# Recognizing a charged helical surface with a nanobody

A charged protein surface is already well served by water, so a binder must repay the water it displaces with well-placed polar partners and a close fit. The target here, a four helix bundle protein from Bacteroidota, posed this problem across two helices and a loop, where carboxylates and lysines lay among leucines and aromatic rings.

Target sequence: MINFENNPLLQKTVQFSLDIIEYCELLDEKRKFVISNQLLRSATSIGANAFEAQNPHSRKDFINKIKIAAKEVEETKYWLFLCKHATSYPFNDKLELQITEIGKIIYKILSTSLSKDNPNNI

Starting nanobody: ELQLVESGGGLVQAGGSLTVSCAASGRTISSLEMGWSRQAPGKERELVAVIRTIDSKIYADTVKGRFTISRDNAKNTLYLQMNSLKPEDTAMYYCAADLRSSGVYDYWGQGTQVTVSG

Predicted structure:
């Protein structure tokens, strides 16, 4: 069993992923399969990459996993924006609050990690 | 069936405090995810605070550190304590619930107006 105690990023990405799973089940009930699948993949990948970053092969590997998580944050924001504005889509504003908070954590980690490296990397 | 009625809005000076309430009837709220949204004239509705079924809380950045969501299960009432109010907090405040565990808010109140002057 993974212990998330004192790891806010893992705690928040797990909760977000569980909330996204529930929301995507609602989208599937509404027959919104294409967007549901895209949102589910990108949203849960944030946590998966954050989790993999906890046991990196190197500092470069750690940064790469966090960069992937950041990319998935931006993609997830796009799918949520579409869900918010599409006619006939139910929408849960909570998900936007959660992804915003997660994004801030991830970009802070990247900023800290890159400030110790050559300014021309990344 | 769940009914939500907000109250406690009013006029307050910038820097002041105000608590708005959401009285629930027809069903207990202790097991529900609930939230507060607000809408200023000419703007989209904005979710500002969420309280989950396990009482964990989520806040919008615009209110974090200033607003506190809570509930009193004995009174079946949801609260939003608003401190350090700013003119940009002026809005109609709505209480909402996810009654069916659907992942979206499906029950809404009529709202209570909060106006921050100064």
């Amino acid at each position: 069993m993974i212990n998330f105690e004192n790891n806010p990023l893992l705690q928040k990405t797990v909760q977000f992923s569980l909330d996204i799973i529930e929301y995507c089940e609602l989208l599937d009930e509404k027959r919104k399969f294409v967007i549901s699948n895209q949102l589910l993949r990108s949203a849960t990948s944030i946590g998966a990459n954050a989790f993999e970053a906890q046991n990196p092969h190197s500092r470069k590997d750690f940064i790469n996993k966090i960069k992937i998580a950041a990319k998935e944050v931006e993609e997830t924001k796009y799918w949520l924006f579409l869900c918010k504005h599409a006619t006939s889509y139910p929408f849960n504003d909570k998900l936007e609050l959660q992804i915003t908070e997660i994004g801030k954590i991830i970009y802070k980690i990247l900023s800290t990690s890159l400030s110790k490296d050559n300014p021309n990397n990344i | 069936e769940l009914q939500l009625v907000e109250s406690g809005g009013g006029l307050v000076q910038a820097g002041g405090s105000l608590t708005v309430s959401c009285a629930a009837s027809g069903r207990t709220i202790s097991s529900l995810e609930m939230g507060w949204s607000r809408q200023a004239p000419g703007k989209e509705r904005e979710l500002v605070a969420v309280i989950r079924t396990i009482d964990s809380k989520i806040y919008a950045d615009t209110v974090k550190g200033r607003f506190t969501i809570s509930r009193d299960n004995a009174k079946n009432t949801l609260y939003l304590q608003m401190n350090s109010l700013k003119p940009e907090d002026t809005a109609m405040y709505y209480c909402a619930a996810d009654l069916r565990s659907s992942g979206v808010y499906d029950y809404w109140g009529q709202g209570t107006q909060v106006t921050v002057s100064g």

All structures and binding effects were computed rather than measured, and may be mistaken. Residues are numbered sequentially along each chain, without an antibody numbering scheme.

Initially, the binder's E33 formed a salt bridge with target K94, which also lay against binder L47, V50 and I58. Binder R52, D61 and K64 paired with target D19, K104 and E101, respectively, while CDR3 reached the target's loop. Each variant was made from, and compared with, the best design so far, called the baseline.

## 1. S56Y

S56Y, applied to the starting nanobody, yielded a looser predicted binder. This CDR2 serine had no steady contact with the target. Tyrosine offered a longer reach and an aromatic face, but the variant could not be placed reliably on the target, so no contact explained the loss. The baseline stood.

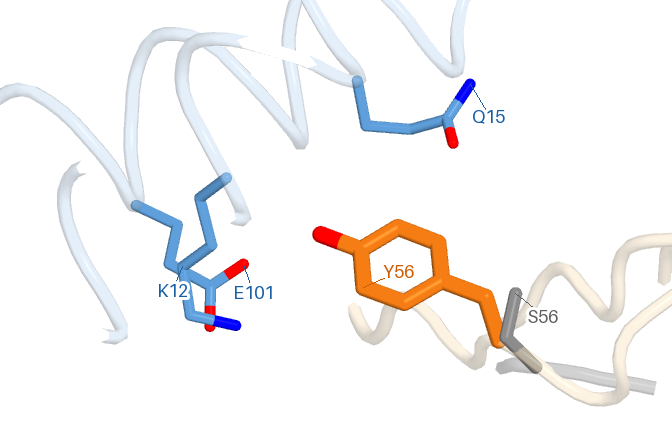
Binder substitution S56Y, with the old side chain in gray, the new one in orange, and target K12, Q15 and E101 in blue. Only one of the repeated predictions is pictured each time, with dashes for its possible hydrogen bonds; only those that persist from model to model count as bonds in the text.

## 2. E33Y, G103H and Y105H

Incorporating E33Y, G103H and Y105H reduced predicted affinity. In CDR1, E33 had paired with target K94; in CDR3, the G103 backbone had hydrogen-bonded to target N92, which binder Y105 grazed. No dependable complex emerged. Losing the salt bridge or crowding the glycine site could have been responsible, and all three substitutions were dropped.

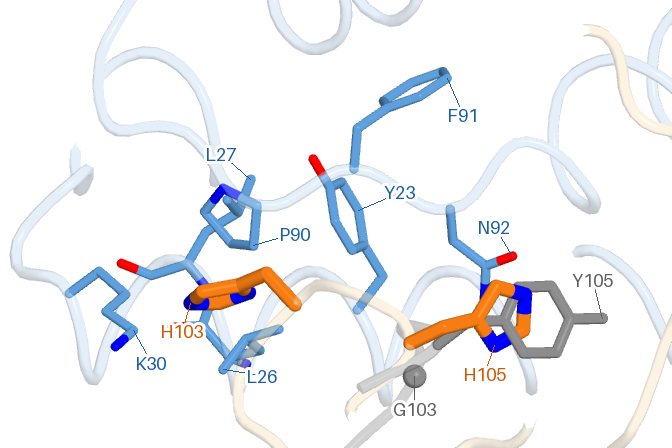
G103H and Y105H, overlaid on the earlier design's pose, near target Y23, L26, P90 and N92.

## 3. S101Q

Relative to the baseline, S101Q made the nanobody a better predicted binder. Serine at this CDR3 position only brushed target E22, and glutamine did the same despite its longer, amide-tipped side chain. The contacts did not explain the gain. S101Q was carried forward.

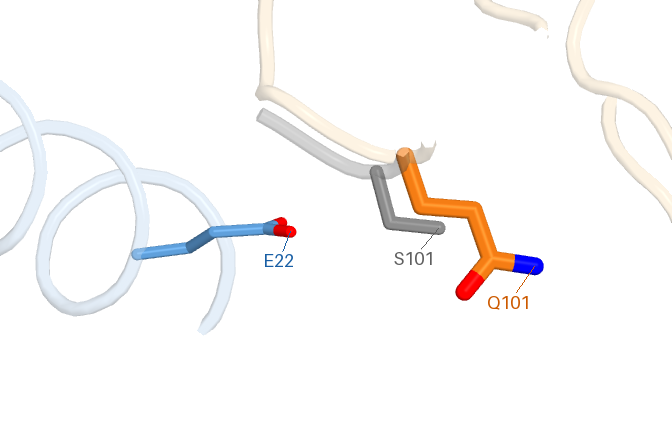
S101Q beside target E22.

## 4. V104P

Once the binder acquired V104P, the modelled complex was more stable. Valine in CDR3 had rested against target P90 and F91, whereas proline kept only P90. Nearby, however, binder R100 gained contact with target L26 and a salt bridge to E29, and binder Q101 hydrogen-bonded to target D19. Proline restricts the backbone and may have shaped CDR3 to present these neighbors. V104P joined the baseline.

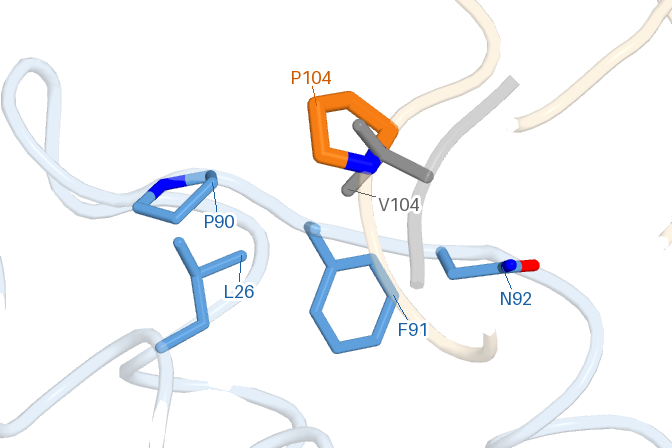
V104P among target L26, P90, F91 and N92.

## 5. S56Y

On this baseline, S56Y was predicted to leave the nanobody far less able to bind. The serine had lightly touched target Q15, and with tyrosine the binding arrangement became uncertain. The cause remained unclear, and serine was kept.

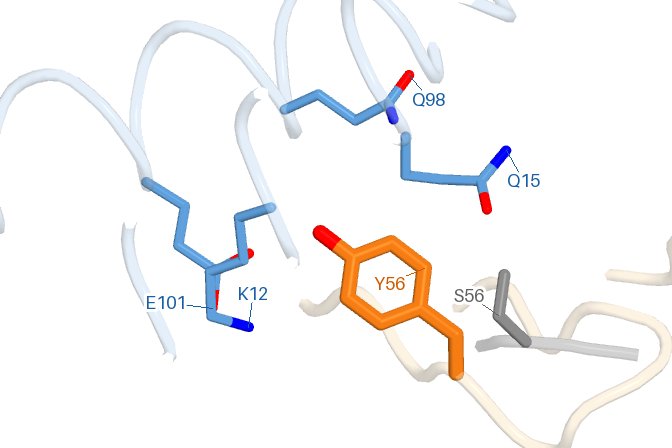
S56Y near target K12, Q15, Q98 and E101.

## 6. Y105P

Y105P yielded a far looser binder in the calculations. The CDR3 tyrosine had lain against target N92, and the variant had no trustworthy placement. Proline removed both the aromatic ring and a backbone NH, and directly after binder P104 it may have overconstrained the loop. It was discarded.

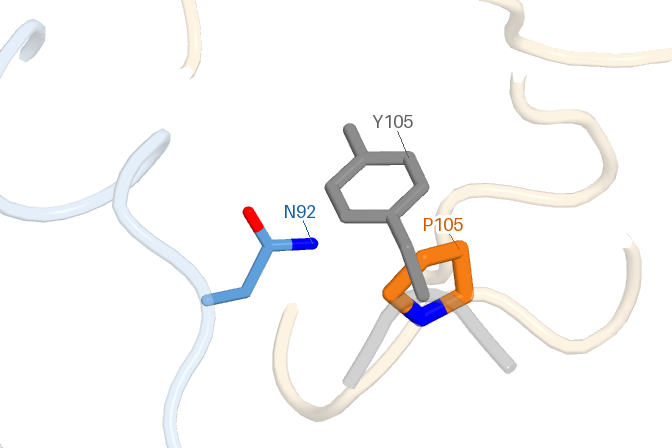
Y105P beside target N92.

## 7. Q101E, S102Y and Y105Q

Incorporating Q101E, S102Y and Y105Q sharply reduced predicted affinity. Binder S102 had nestled against target Y23, hydrogen-bonding to K94 and the backbone of D19. Binder Q101 had engaged target D19 and E22, and binder Y105 had met target N92. The new contacts could not be established. Glutamate beside two carboxylates and a large ring in the serine's niche were both plausible liabilities. None was retained.

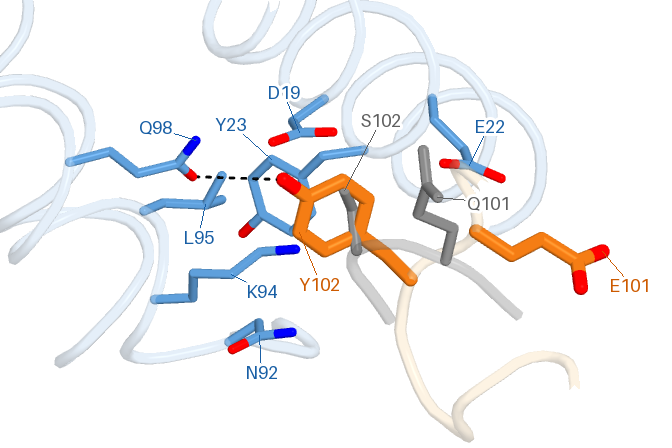
S102Y and Q101E near target D19, E22, Y23 and K94.

## 8. I58V, S102F and G103H

Relative to the baseline, I58V, S102F and G103H made a far poorer predicted binder. Valine shortened a CDR2 side chain that had leaned on target K94, L97 and Q98. Phenylalanine removed the hydrogen-bonding hydroxyl of binder S102, and histidine added bulk where the binder's backbone met target N92. The effects could not be separated, and no reliable structure resulted. The baseline was unchanged.

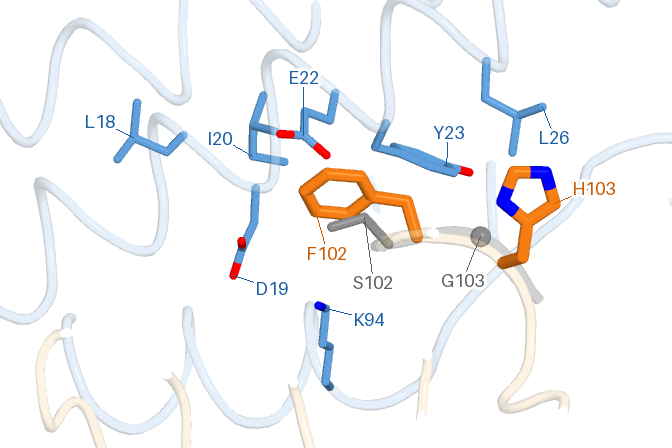
S102F and G103H near target D19, Y23, L26 and K94.

## 9. S56Y, D98S and Q101S

With S56Y, D98S and Q101S, the complex was predicted to be far more stable. Where binder S56 had skimmed target Q15, tyrosine lay against Q15 and D19 and hydrogen-bonded to D19 and Q98, spanning both target helices. In CDR3, D98S gave up a marginal contact with target N92, and Q101S restored the original serine, losing the hydrogen bond to target D19. Target E22 gained a salt bridge from binder R52 and a hydrogen bond from binder S102.

Because S56Y alone had twice fared worse, the tyrosine's fit apparently depended on its companions. Removing a negative charge through D98S may have helped against this acid-rich surface, but no variant isolated that effect. All three substitutions entered the baseline.

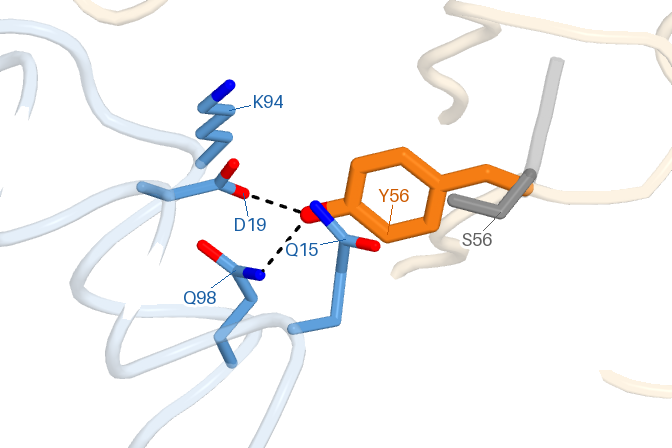
S56Y with target Q15, D19, K94 and Q98.

## 10. V50W, R52N and S102K

The V50W, R52N and S102K variant was expected to be far less able to bind. Tryptophan, like valine, contacted target K94. Asparagine lost the arginine's salt bridges to target D19 and E22 and merely grazed Q15. The new lysine paired with those same carboxylates, but it gave up the serine's hydrogen bonds and brought its positive charge near target K94.

Binder E33 also lost its hydrogen bond to target N92 and its packing against K94, and binder Y56 lost its bond to target Q98. The replacement salt bridges seemingly could not repay this disruption, and the variant was set aside.

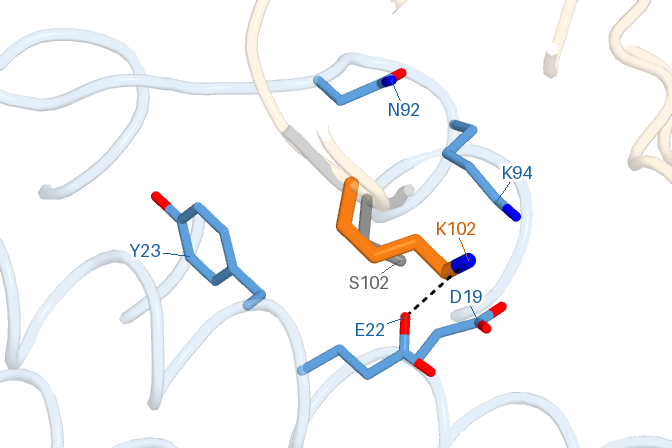
S102K among target D19, E22, Y23, N92 and K94.

## 11. K57N

K57N yielded a binder predicted to be about equivalent to the baseline. Neither residue at this CDR2 position held a lasting target contact. Binder Y56 gained contact with target Q11 but lost its hydrogen bond to Q98, while target E22 exchanged its salt bridge with binder R52 for a hydrogen bond with binder S101. These shifts may have offset one another. Lysine was retained.

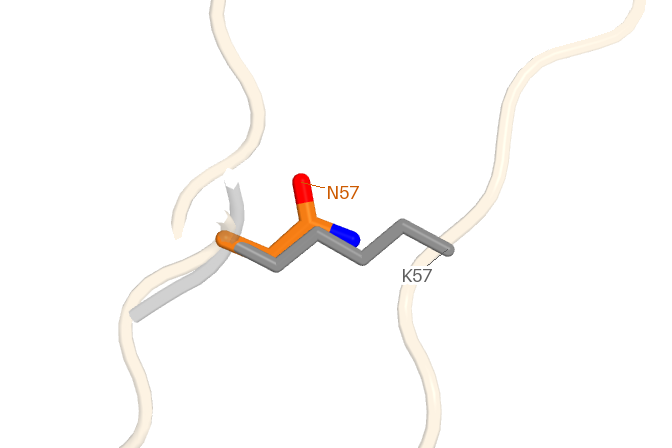
K57N, with no target residue near enough to be drawn.

## 12. G103I

Incorporating G103I greatly reduced computed affinity. Isoleucine preserved the backbone hydrogen bond to target N92 and added a nonpolar contact with L26. Around it, binder R100 left target L26 and paired with E22, which lost its bonds to binder R52 and S102; those two gained contacts with target Q15 and D19, respectively. This mixed exchange did not clearly explain so large a loss, although a branched side chain may have distorted a turn suited to glycine. Glycine stayed.

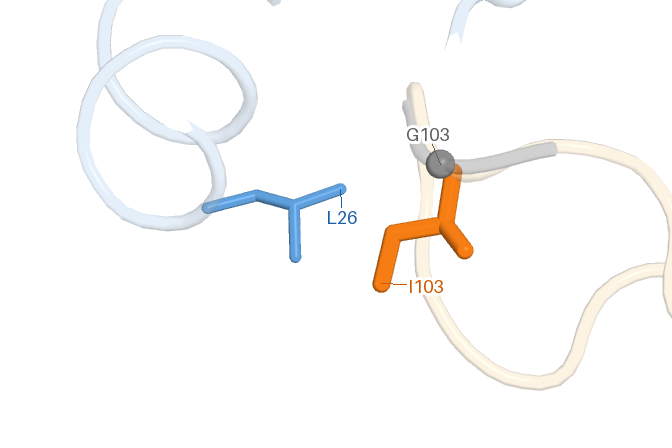
G103I beside target L26.

## 13. R100F, S102R and Y105F

Relative to the baseline, R100F, S102R and Y105F made a much poorer predicted binder. Its position on the target was unresolved. Phenylalanine could not reproduce the salt bridge from binder R100 to target E29, and arginine was probably too long for the serine's site among target D19, E22, Y23 and K94. Y105F removed only a hydroxyl from the ring beside target N92. None was carried forward.

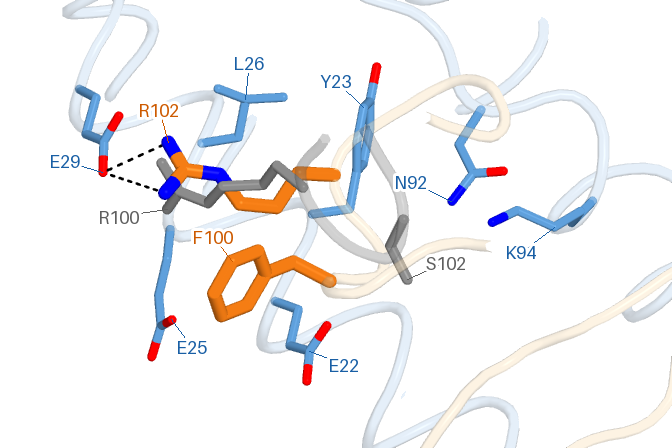
S102R and R100F near target E22, Y23, L26, E29 and K94.

## 14. S102T, P104T and Y105K

Once the binder acquired S102T, P104T and Y105K, the modelled complex was far less stable. S102T kept a hydroxyl but added a methyl group beside target Y23. P104T released the backbone constraint near target P90, and Y105K replaced the ring on target N92 with a flexible cation. Any of these might have unsettled CDR3, but no credible geometry showed which. The baseline held.

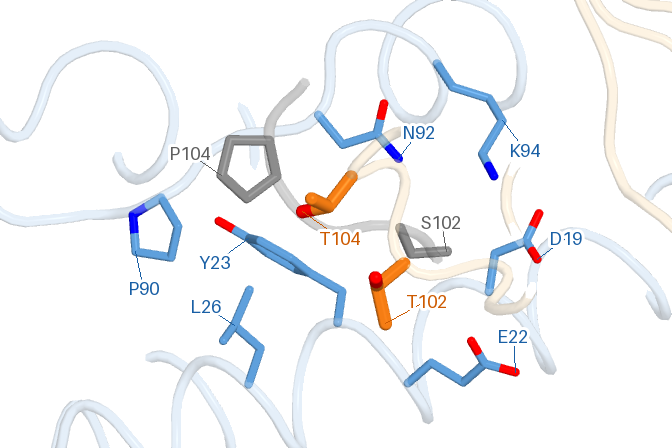
S102T and P104T near target D19, Y23, P90 and K94.

## 15. E33V, V50E and Y56G

The E33V, V50E and Y56G variant was predicted to bind far less well. It removed the carboxylate that had engaged target K94 and N92, along with the tyrosine spanning target Q15, D19 and Q98. V50E offered another carboxylate near target K94, at the price of a nonpolar contact, but no clear binding mode emerged to suggest it could compensate. The substitutions were dropped.

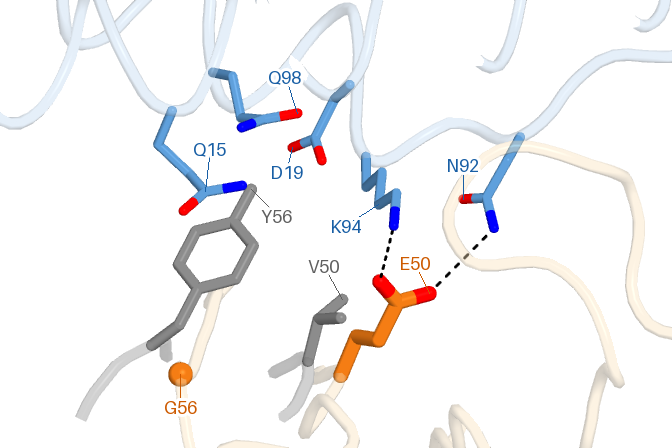
Y56G and V50E near target Q15, D19, K94 and Q98.

## 16. P104W

P104W yielded a far looser predicted binder. Proline had sat against target P90, whereas the tryptophan variant could not be positioned with confidence. Since proline had also outperformed valine, lost backbone restraint was a plausible cause, perhaps compounded by the bulky indole. Proline was kept.

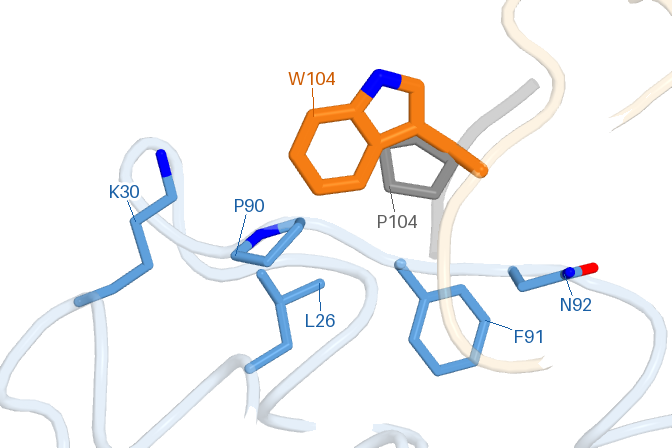
P104W near target L26, K30, P90, F91 and N92.

## What the target favored

Variant 9 ranked best overall and was predicted to bind far better than the start, from which it differed by S56Y, D98S and V104P.

Final nanobody: ELQLVESGGGLVQAGGSLTVSCAASGRTISSLEMGWSRQAPGKERELVAVIRTIDYKIYADTVKGRFTISRDNAKNTLYLQMNSLKPEDTAMYYCAASLRSSGPYDYWGQGTQVTVSG

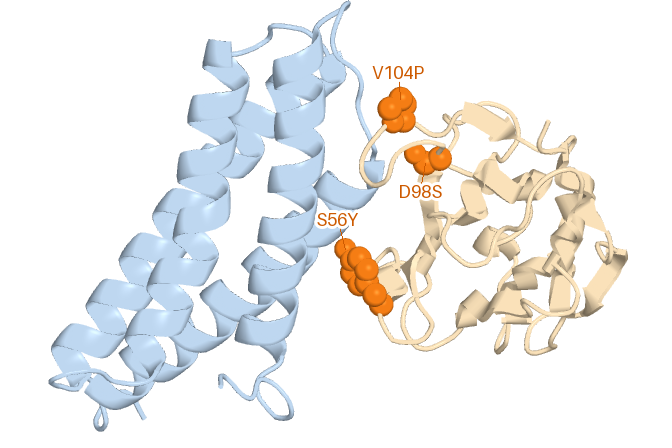
The final complex, with the target in pale blue, the binder in pale orange, and side chains differing from the start as orange spheres.

The predictions favored surrounding target K94 with a carboxylate at binder position 33 and aliphatic side chains at 47, 50 and 58. Complementary charges flanked this center: binder R52 with target D19 and E22, and binder R100, D61 and K64 with target E29, K104 and E101, respectively. The framework contacts were never varied. Tyrosine at binder position 56 bridged the helices, but was favored only alongside serines at 98 and 101.

In CDR3, the preferred pattern was a small hydroxyl side chain at 102, glycine at 103, proline at 104 and tyrosine at 105, although 102 was changed only in combinations. The predictions argued against enlarging positions 102 to 104, placing proline at 105, or trading away established charge pairs. An added contact could accompany weaker predicted binding when the neighboring polar bonds were disturbed.